Nanobody design against an Ignicoccus DUF211 protein

The surface this nanobody covers is made almost entirely of beta strands, with a little loop alongside. It belongs to the target, a DUF211 domain-containing protein from Ignicoccus. All structures and binding effects here are computed, and none is measured.

Target sequence: MGKIKRLLLDTLKPLKGLSIIDIAKEIVDMEGLGRVTIKVDEMDVETVTLSIIVEGDDIDFEKLKAALEERGVVIHSIDEVTAEKE

Starting nanobody: QVQLQESGGGLVQAGSSLRLACAATGSTSGIKSTGWYRQAPGKQRGMVAIIYVDGDTYYADSVKGRFTISRDNAKNTVYLQMNSLKPEDTATYYCHATTRDTSSPPYQKIHYWGQGTQVTVSS

Folding the sequences together gives this model.
Amino acid sequence: MGKIKRLLLDTLKPLKGLSIIDIAKEIVDMEGLGRVTIKVDEMDVETVTLSIIVEGDDIDFEKLKAALEERGVVIHSIDEVTAEKE
Amino acid sequence: QVQLQESGGGLVQAGSSLRLACAATGSTSGIKSTGWYRQAPGKQRGMVAIIYVDGDTYYADSVKGRFTISRDNAKNTVYLQMNSLKPEDTATYYCHATTRDTSSPPYQKIHYWGQGTQVTVSS
């Protein structure tokens, strides 16, 4: 079964709340991840939209989604997926 | 390329309704989100409502319960139904859409803006 190596996520979070610095540090510590890159795409008075790139050896998307949601980040689409044979 | 054309703005009395439309043309199949932002003179531009490709919607707290965003995919048009309008809703309303360039790193989001339509709400 193939393993997910990279995801590009289109997301949104409230402006108030955990910073993207803290989110990146906390998310990258999850098992199977090796790098998290967060880019601010658009910011307004209440929200910020983020492009999030997650790289790892075997990314568990459902655990990643739950961890992001716990931190206020909602995923609206998966814009790129890279998978490799085991 | 995406082009956005707003319509439906005007001058109305407080308590009235308006419906804004944003028609998208060009390479519209790649749109990830379409939404409405507004800016009054001397203020920051702020999000009003967004509809995403997955159908999720988001609203600014100041408009929740009064405004509704919707999409007609057959017409490539996004609507903002504005009910119970207040003088503080007076602003230029801009349609905004995003696509994603996935052809090469860094896979940038591409932003498109309309020219804006004026909404003026008198007391």

Numbering is sequential along each chain and follows no antibody scheme. Every change is made in the binder, whose three variable loops are CDR1, CDR2 and CDR3. Each variant is built on the running best and compared with it, beginning with a starting design that has no reliable placement on the target.

Q: With H111->F in CDR3, would the binder hold the target more firmly? The histidine has no contacts that can be assigned.

A: Yes, the predicted hold is firmer, and this becomes the running best. F111 rests against target D41 and E42. Both are acidic, but their side chains also contain carbon atoms, which a nonpolar ring may cover better than histidine does.

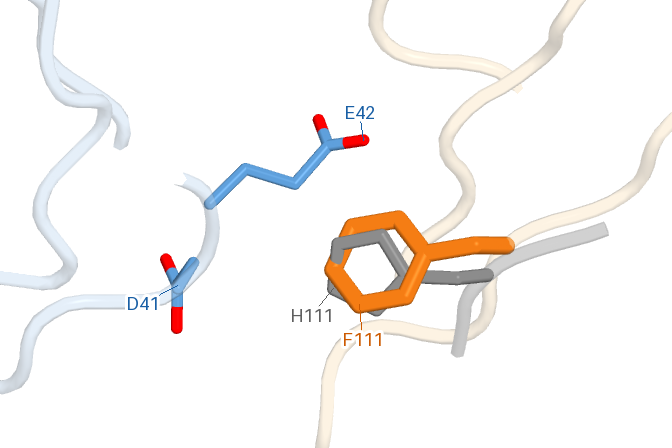
H111->F beside target D41 and E42, with the old side chain in gray, the new one in orange and target residues in blue. Dashes in these pictures mark polar contacts in a single prediction; the text follows the consensus of the predictions, so the two can differ.

Q: Does Y58->F/Y107->A/K109->R/F111->N favor or disfavor binding? Y58 in CDR2 has no steady contact. In CDR3, Y107 lies against target L8 and E80, K109 forms salt bridges with target D10 and D41, and F111 covers target D41 and E42.

A: It strongly disfavors predicted binding, and the binder can no longer be placed reliably. Losing two contacting rings is a plausible cause, though the four changes cannot be separated.

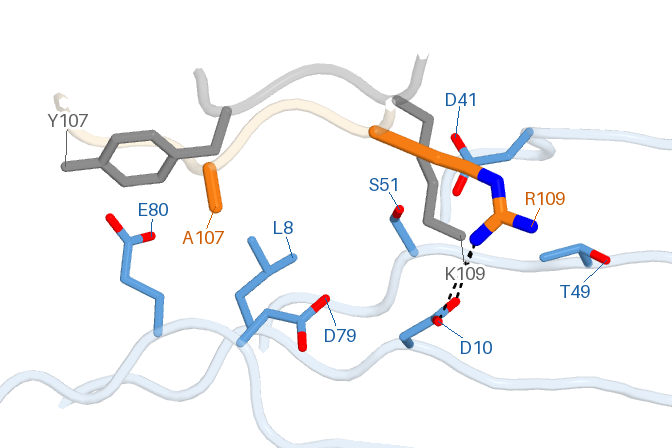
K109->R and Y107->A, with target residues including L8, D10, D41 and E80.

Q: What is the verdict on T98->K, at a CDR3 residue that only grazes target E42?

A: Very unfavorable: predicted binding falls steeply and no clear pose emerges. Lysine might seem a natural partner for the nearby acids, and the threonine's faint contact does not explain the loss. Perhaps the longer side chain has no room.

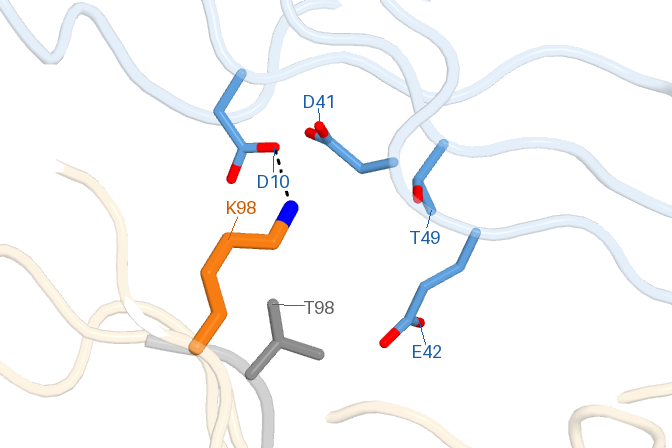
T98->K near target D10, D41, E42 and T49.

Q: Does K32->E/R100->W/Y107->N/F111->Y reduce the binder's hold? K32 in CDR1 and R100 in CDR3 both form salt bridges with target D79, and R100 also touches target L8 and hydrogen-bonds to target S51. Y107 meets target L8 and E80, and F111 meets target D41 and E42.

A: Yes, the predicted hold is greatly reduced, and the placement becomes uncertain. Removing both positive partners of target D79, and making one of them negative, probably contributes.

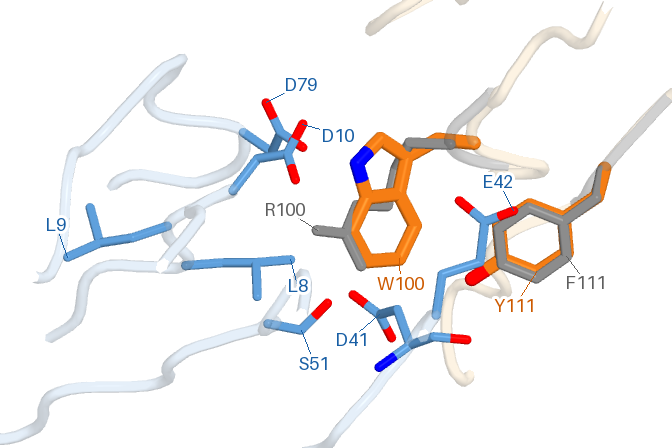
F111->Y and R100->W laid onto the earlier pose, near target L8, D41, E42 and D79.

Q: Would D54->Q/T57->H/Y107->N give a firmer hold? In CDR2, D54 hydrogen-bonds to target H76 and T57 has no steady partner. Y107 sits against target L8 and E80.

A: No, the predicted hold is far weaker, with no dependable pose. Two contacting side chains are replaced at once, and this result alone cannot assign the loss to any one change.

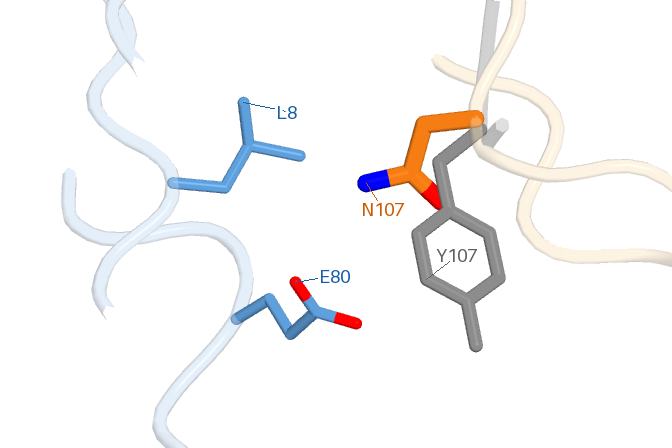
Y107->N laid onto the earlier pose, beside target L8 and E80.

Q: Is binding favored or disfavored by D56->E/Y58->H/Y107->T? D56 in CDR2 leans on target H76, Y58 has no lasting contact, and Y107 touches target L8 and E80.

A: It is disfavored in the prediction, and the binder's position is unresolved. Threonine may cover less of target L8 than tyrosine does, or the longer glutamate may fit poorly beside target H76.

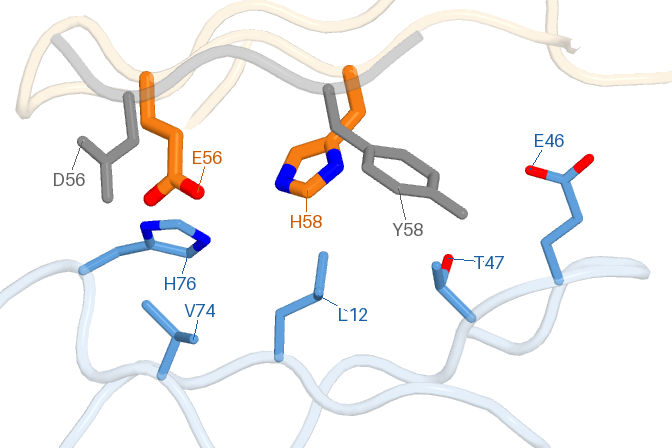
Y58->H and D56->E, with target residues including L12, T47 and H76.

Q: How would you judge Y52->T/Y58->N/R100->P? Y52 in CDR2 lies against target L12 and H76, Y58 has no regular partner, and R100 engages target L8, S51 and D79.

A: Very unfavorable: computed binding drops sharply, leaving no trustworthy pose. Proline cannot supply arginine's charge or reach and also restricts the backbone, which could be costly. The loss of the Y52 ring may add to that.

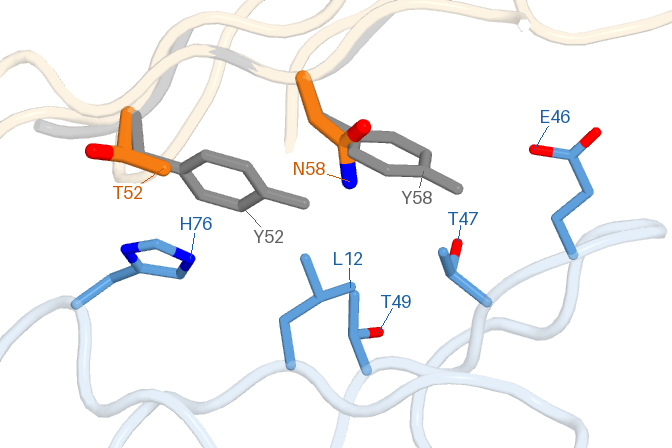
Y58->N and Y52->T laid onto the earlier pose, near target L12, T47 and H76.

Q: Does R100->D alone weaken the hold? The arginine touches target L8, hydrogen-bonds to target S51 and pairs with target D79.

A: Yes, the predicted hold is much weaker, and the binder finds no settled position. This single change shows that position 100 matters in its own right. Aspartate is probably too short for the same contacts, and its charge would be expected to repel target D79.

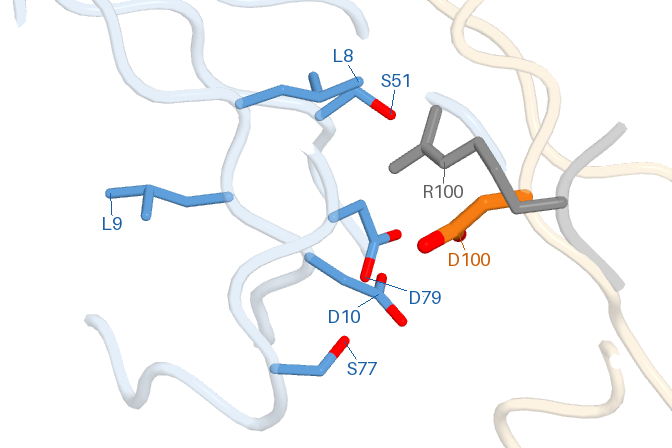
R100->D laid onto the earlier pose, near target L8, D10, S51 and D79.

Q: Does Y52->H/V53->Y/Y58->R/Y107->S help or hinder binding? Y52 contacts target L12 and H76, its CDR2 neighbor V53 brushes target H76 and S77, Y58 has no steady contact, and Y107 meets target L8 and E80.

A: It greatly hinders predicted binding, and no reliable complex results. Two contacting tyrosines shrink while position 53 gains bulk, so the binder's shape may no longer match the surface. The running best still carries only H111->F.

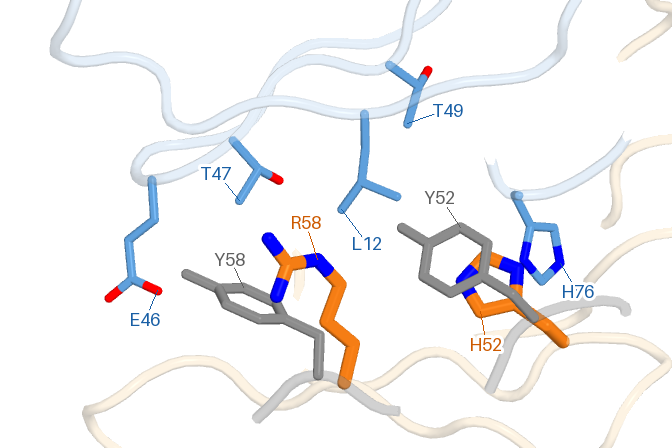
Y58->R and Y52->H, with target residues including L12, E46, T47 and H76.

Q: What verdict would you give D54->Q/T57->H/P106->N/Y107->N? D54 hydrogen-bonds to target H76 and Y107 rests on target L8 and E80. Neither T57 nor P106, in CDR3, has a steady contact.

A: Very favorable: predicted binding rises greatly, and all four changes enter the running best. The pose shifts. Q54 hydrogen-bonds to target S77 and the backbone of target I78, while H57 grazes target H76. N106 hydrogen-bonds to target R6 and touches target I53, and N107 lies against target L8.

The binder's framework joins in too, with Y37 hydrogen-bonding to target E42, Q44 touching target V45 and the M47 backbone hydrogen-bonding to target D44. In exchange, K32 loses its salt bridge with target D79, Y52 leaves target L12, and K109 stops pressing against target D10, though their salt bridge remains.

The other three changes fared badly without P106->N, so that change makes the difference in this combination. Removing proline may free CDR3 to settle differently.

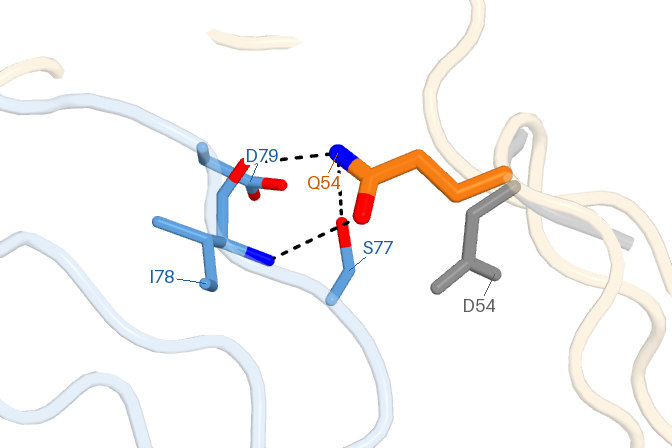
D54->Q beside target S77, I78 and D79, with the earlier binder laid onto the variant's pose.

Q: Would the binder hold on more firmly with G30->S, at a CDR1 position with no steady target contact?

A: No, the predicted hold is about the same. Serine finds no lasting partner either, which probably explains the indifference, and the running best keeps its glycine.

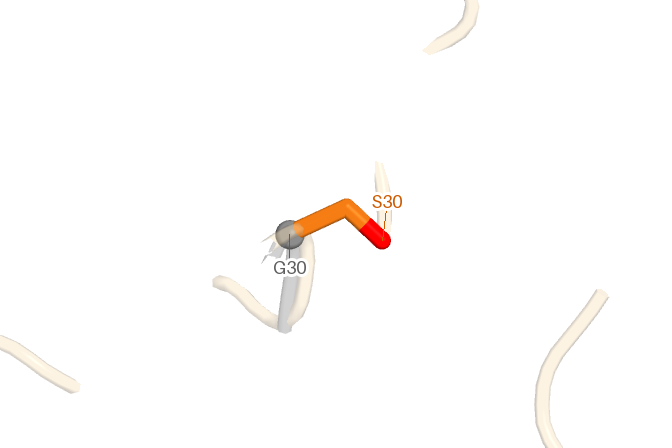
G30->S, with no target residue close enough to draw.

Q: Does Y58->V/R100->L/N107->T favor or disfavor binding? In the current pose, Y58 lies against target L12 and hydrogen-bonds to target T47. R100 still engages target L8, S51 and D79, and N107 touches target L8.

A: It strongly disfavors computed binding. V58 touches target H76 instead, and L100 meets target D79 with no charge to offer. T107 keeps target L8 and adds a hydrogen bond to target E80.

Elsewhere, binder R45 gains a salt bridge with target E42 and K109 a hydrogen bond to target S51, but Y37 loses its bond to target E42 and M47 leaves target T47 and T49. The new polar contacts apparently cannot make up for those lost.

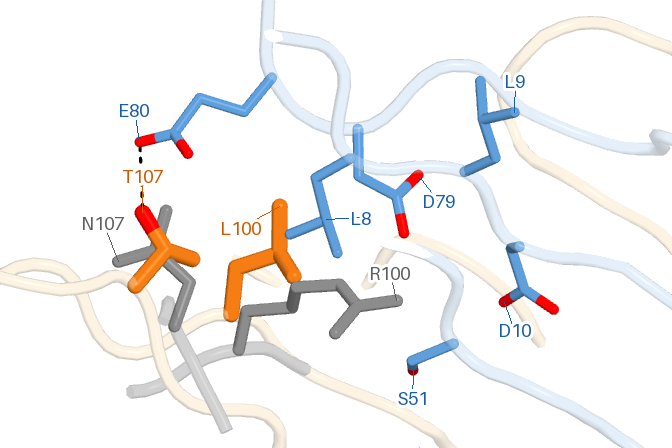
R100->L and N107->T, with target residues including L8, S51, D79 and E80.

Q: What is the verdict on Y52->N/D56->E/N106->L/K109->R? Y52 sits against target D10 and H76, D56 hydrogen-bonds to target H76, N106 contacts target R6 and I53, and K109 bridges target D10 and D41.

A: Very unfavorable: predicted binding falls a long way, and the pose is uncertain. E56 and R109 preserve charge but alter reach, which may matter as much as losing the Y52 ring. No single change can be blamed.

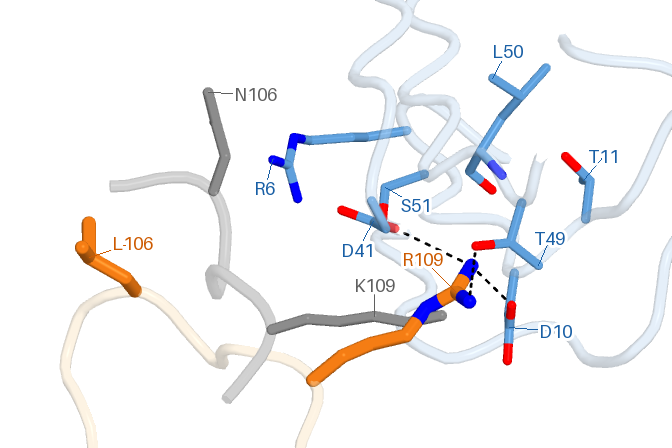
K109->R and N106->L, with target residues including R6, D10 and D41.

Q: Does V53->S loosen the hold? This CDR2 valine now has no consistent contact with the target.

A: No, the predicted hold is essentially unaffected. Serine makes no steady contact either, suggesting that either small side chain fits here. The running best stays as it is.

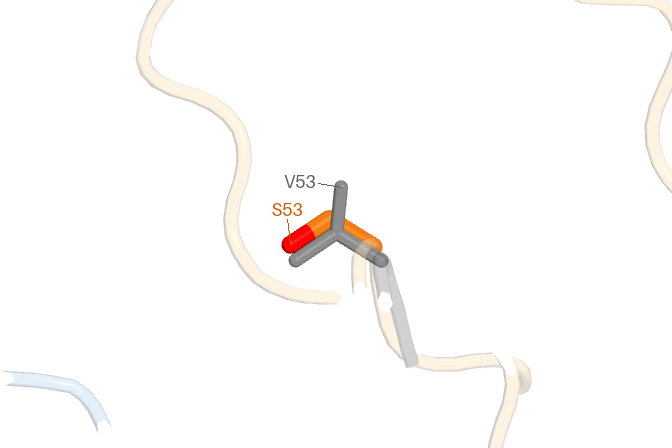
V53->S, with no target residue near enough to show.

Q: Would K109->I make the binder hold more firmly? The lysine forms salt bridges with target D10 and D41 and lies against the latter.

A: No, it is predicted to hold far less firmly, with no convincing placement. Isoleucine is branched and uncharged, so it probably leaves two neighboring target acids without their shared positive partner.

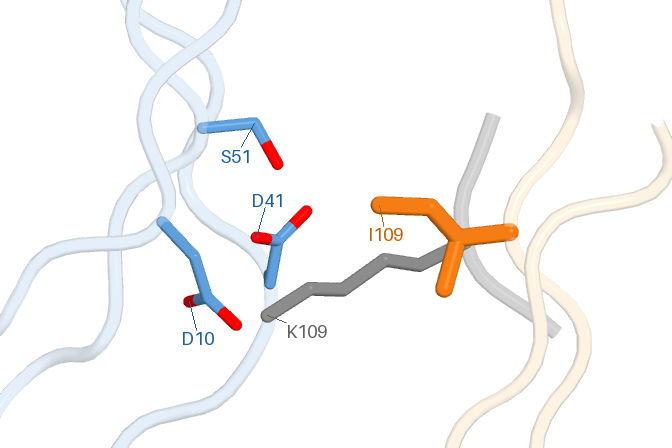
K109->I laid onto the earlier pose, near target D10, D41 and S51.

Q: Does N106->G help or hinder binding? The asparagine hydrogen-bonds to target R6 and rests on target I53.

A: It does neither in the prediction, and N106 stays. Glycine only skims target R6, L8 and I53, so the asparagine's contacts appear dispensable. This supports the idea that the earlier gain at this position comes from removing proline.

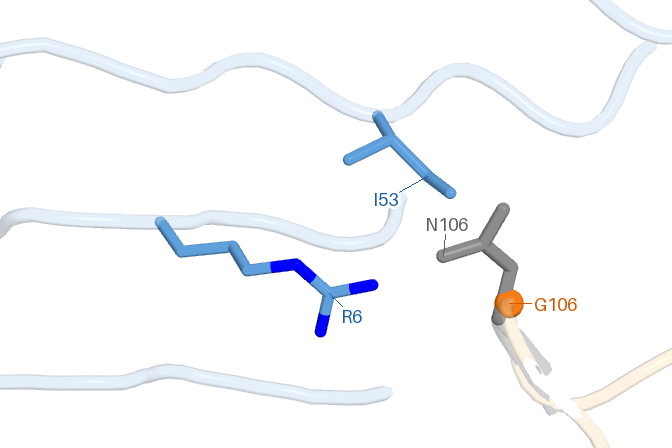
N106->G beside target R6 and I53.

Q: How would you rate Y58->H/H96->R/R100->Q? Y58 contacts target L12 and T47, H96 in CDR3 hydrogen-bonds to target E42, and R100 engages target L8, S51 and D79.

A: Very unfavorable: computed binding is much lower. H58 touches target L12 and H76, and R96 forms a salt bridge with target E42, but Q100 scarcely reaches target L8 and D79. Binder M47 also leaves target T47 and T49, and N106 leaves target I53. Losing R100 is a likely contributor, as in every other variant that replaces it.

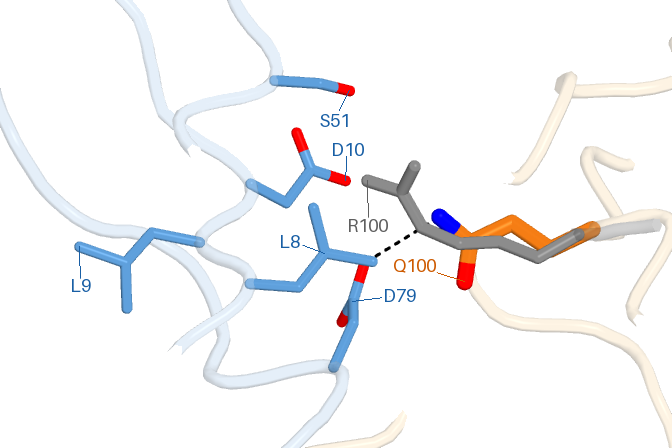
R100->Q, with target residues including L8, S51 and D79.

Q: Is the hold reduced by Y52->L/N106->T/N107->G/F111->P? Y52 touches target D10 and H76, N106 meets target R6 and I53, N107 lies on target L8, and F111 covers target D41 and E42.

A: Yes, the predicted hold is greatly reduced, and no pose stands out. Exchanging the helpful F111 ring for a backbone-constraining proline is one plausible cause among four simultaneous changes.

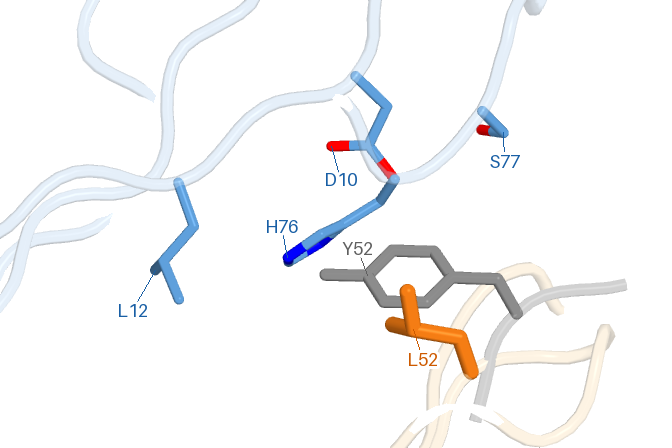
Y52->L near target D10, L12, H76 and S77.

Q: With V53->S/D56->S/Q108->D, would the hold be firmer? V53 has no steady contact, D56 touches and hydrogen-bonds to target H76, and Q108 in CDR3 just brushes target K39.

A: Yes, the predicted hold is firmer, and all three changes are kept. S53 still has no steady partner, S56 preserves the contacts with target H76, and D108 forms a salt bridge with target K39. That charge pair is an appealing explanation, and V53->S alone is neutral, but the effects at 56 and 108 are not separated.

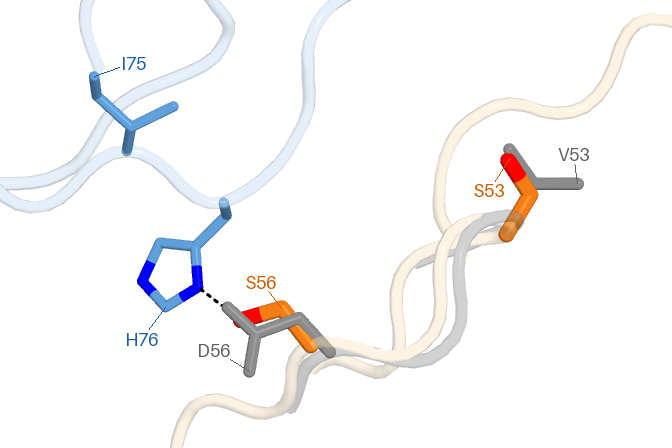
D56->S and V53->S near target I75 and H76.

This last variant is the best overall, with predicted binding far better than at the start and a confidently placed interface. It carries V53->S/D54->Q/D56->S/T57->H/P106->N/Y107->N/Q108->D/H111->F.

Final nanobody: QVQLQESGGGLVQAGSSLRLACAATGSTSGIKSTGWYRQAPGKQRGMVAIIYSQGSHYYADSVKGRFTISRDNAKNTVYLQMNSLKPEDTATYYCHATTRDTSSPNNDKIFYWGQGTQVTVSS

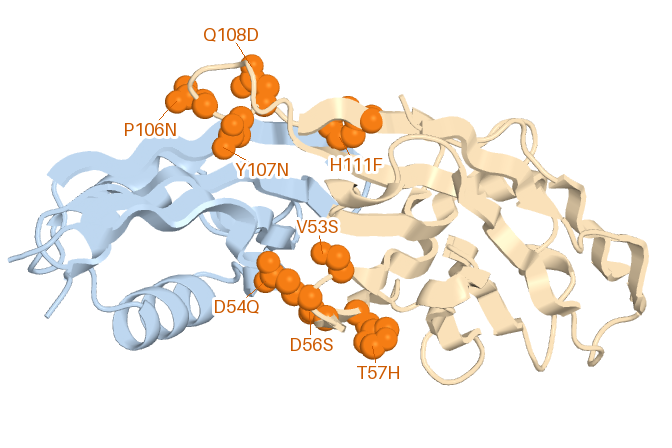
The whole final complex, with the target in pale blue, the binder in pale orange and side chains that differ from the start as orange spheres.

What the predictions favor most clearly is long, positive CDR3 side chains placed against the target's acids. Binder R100 pairs with target D79 while contacting target L8 and S51, and binder K109 spans target D10 and D41. Beside them, phenylalanine at 111 is preferred to histidine over target D41 and E42. Each of these is supported by a single-change variant. Position 106 accepts asparagine or glycine, seemingly because it needs backbone freedom more than a particular contact.

The surrounding preferences are less certain, because they rest on grouped changes or on contacts alone. The best design has an acid at 108 facing target K39, asparagine at 107 bonding to target E80, and neutral hydrogen-bonding side chains at 54 and 56 along target H76 to I78. Its tyrosines at 52 and 58 cover target H76 and L12, respectively. Binder H96 and framework residues Y37, Q44 and M47 engage the target stretch from E42 to T49.

The predictions argue against replacing R100 or K109, keeping proline at 106 in this arrangement, or adding positive charge simply because the surface is acidic, as lysine at 98 illustrates. Serine at the noncontacting positions 30 and 53 makes little computed difference by itself.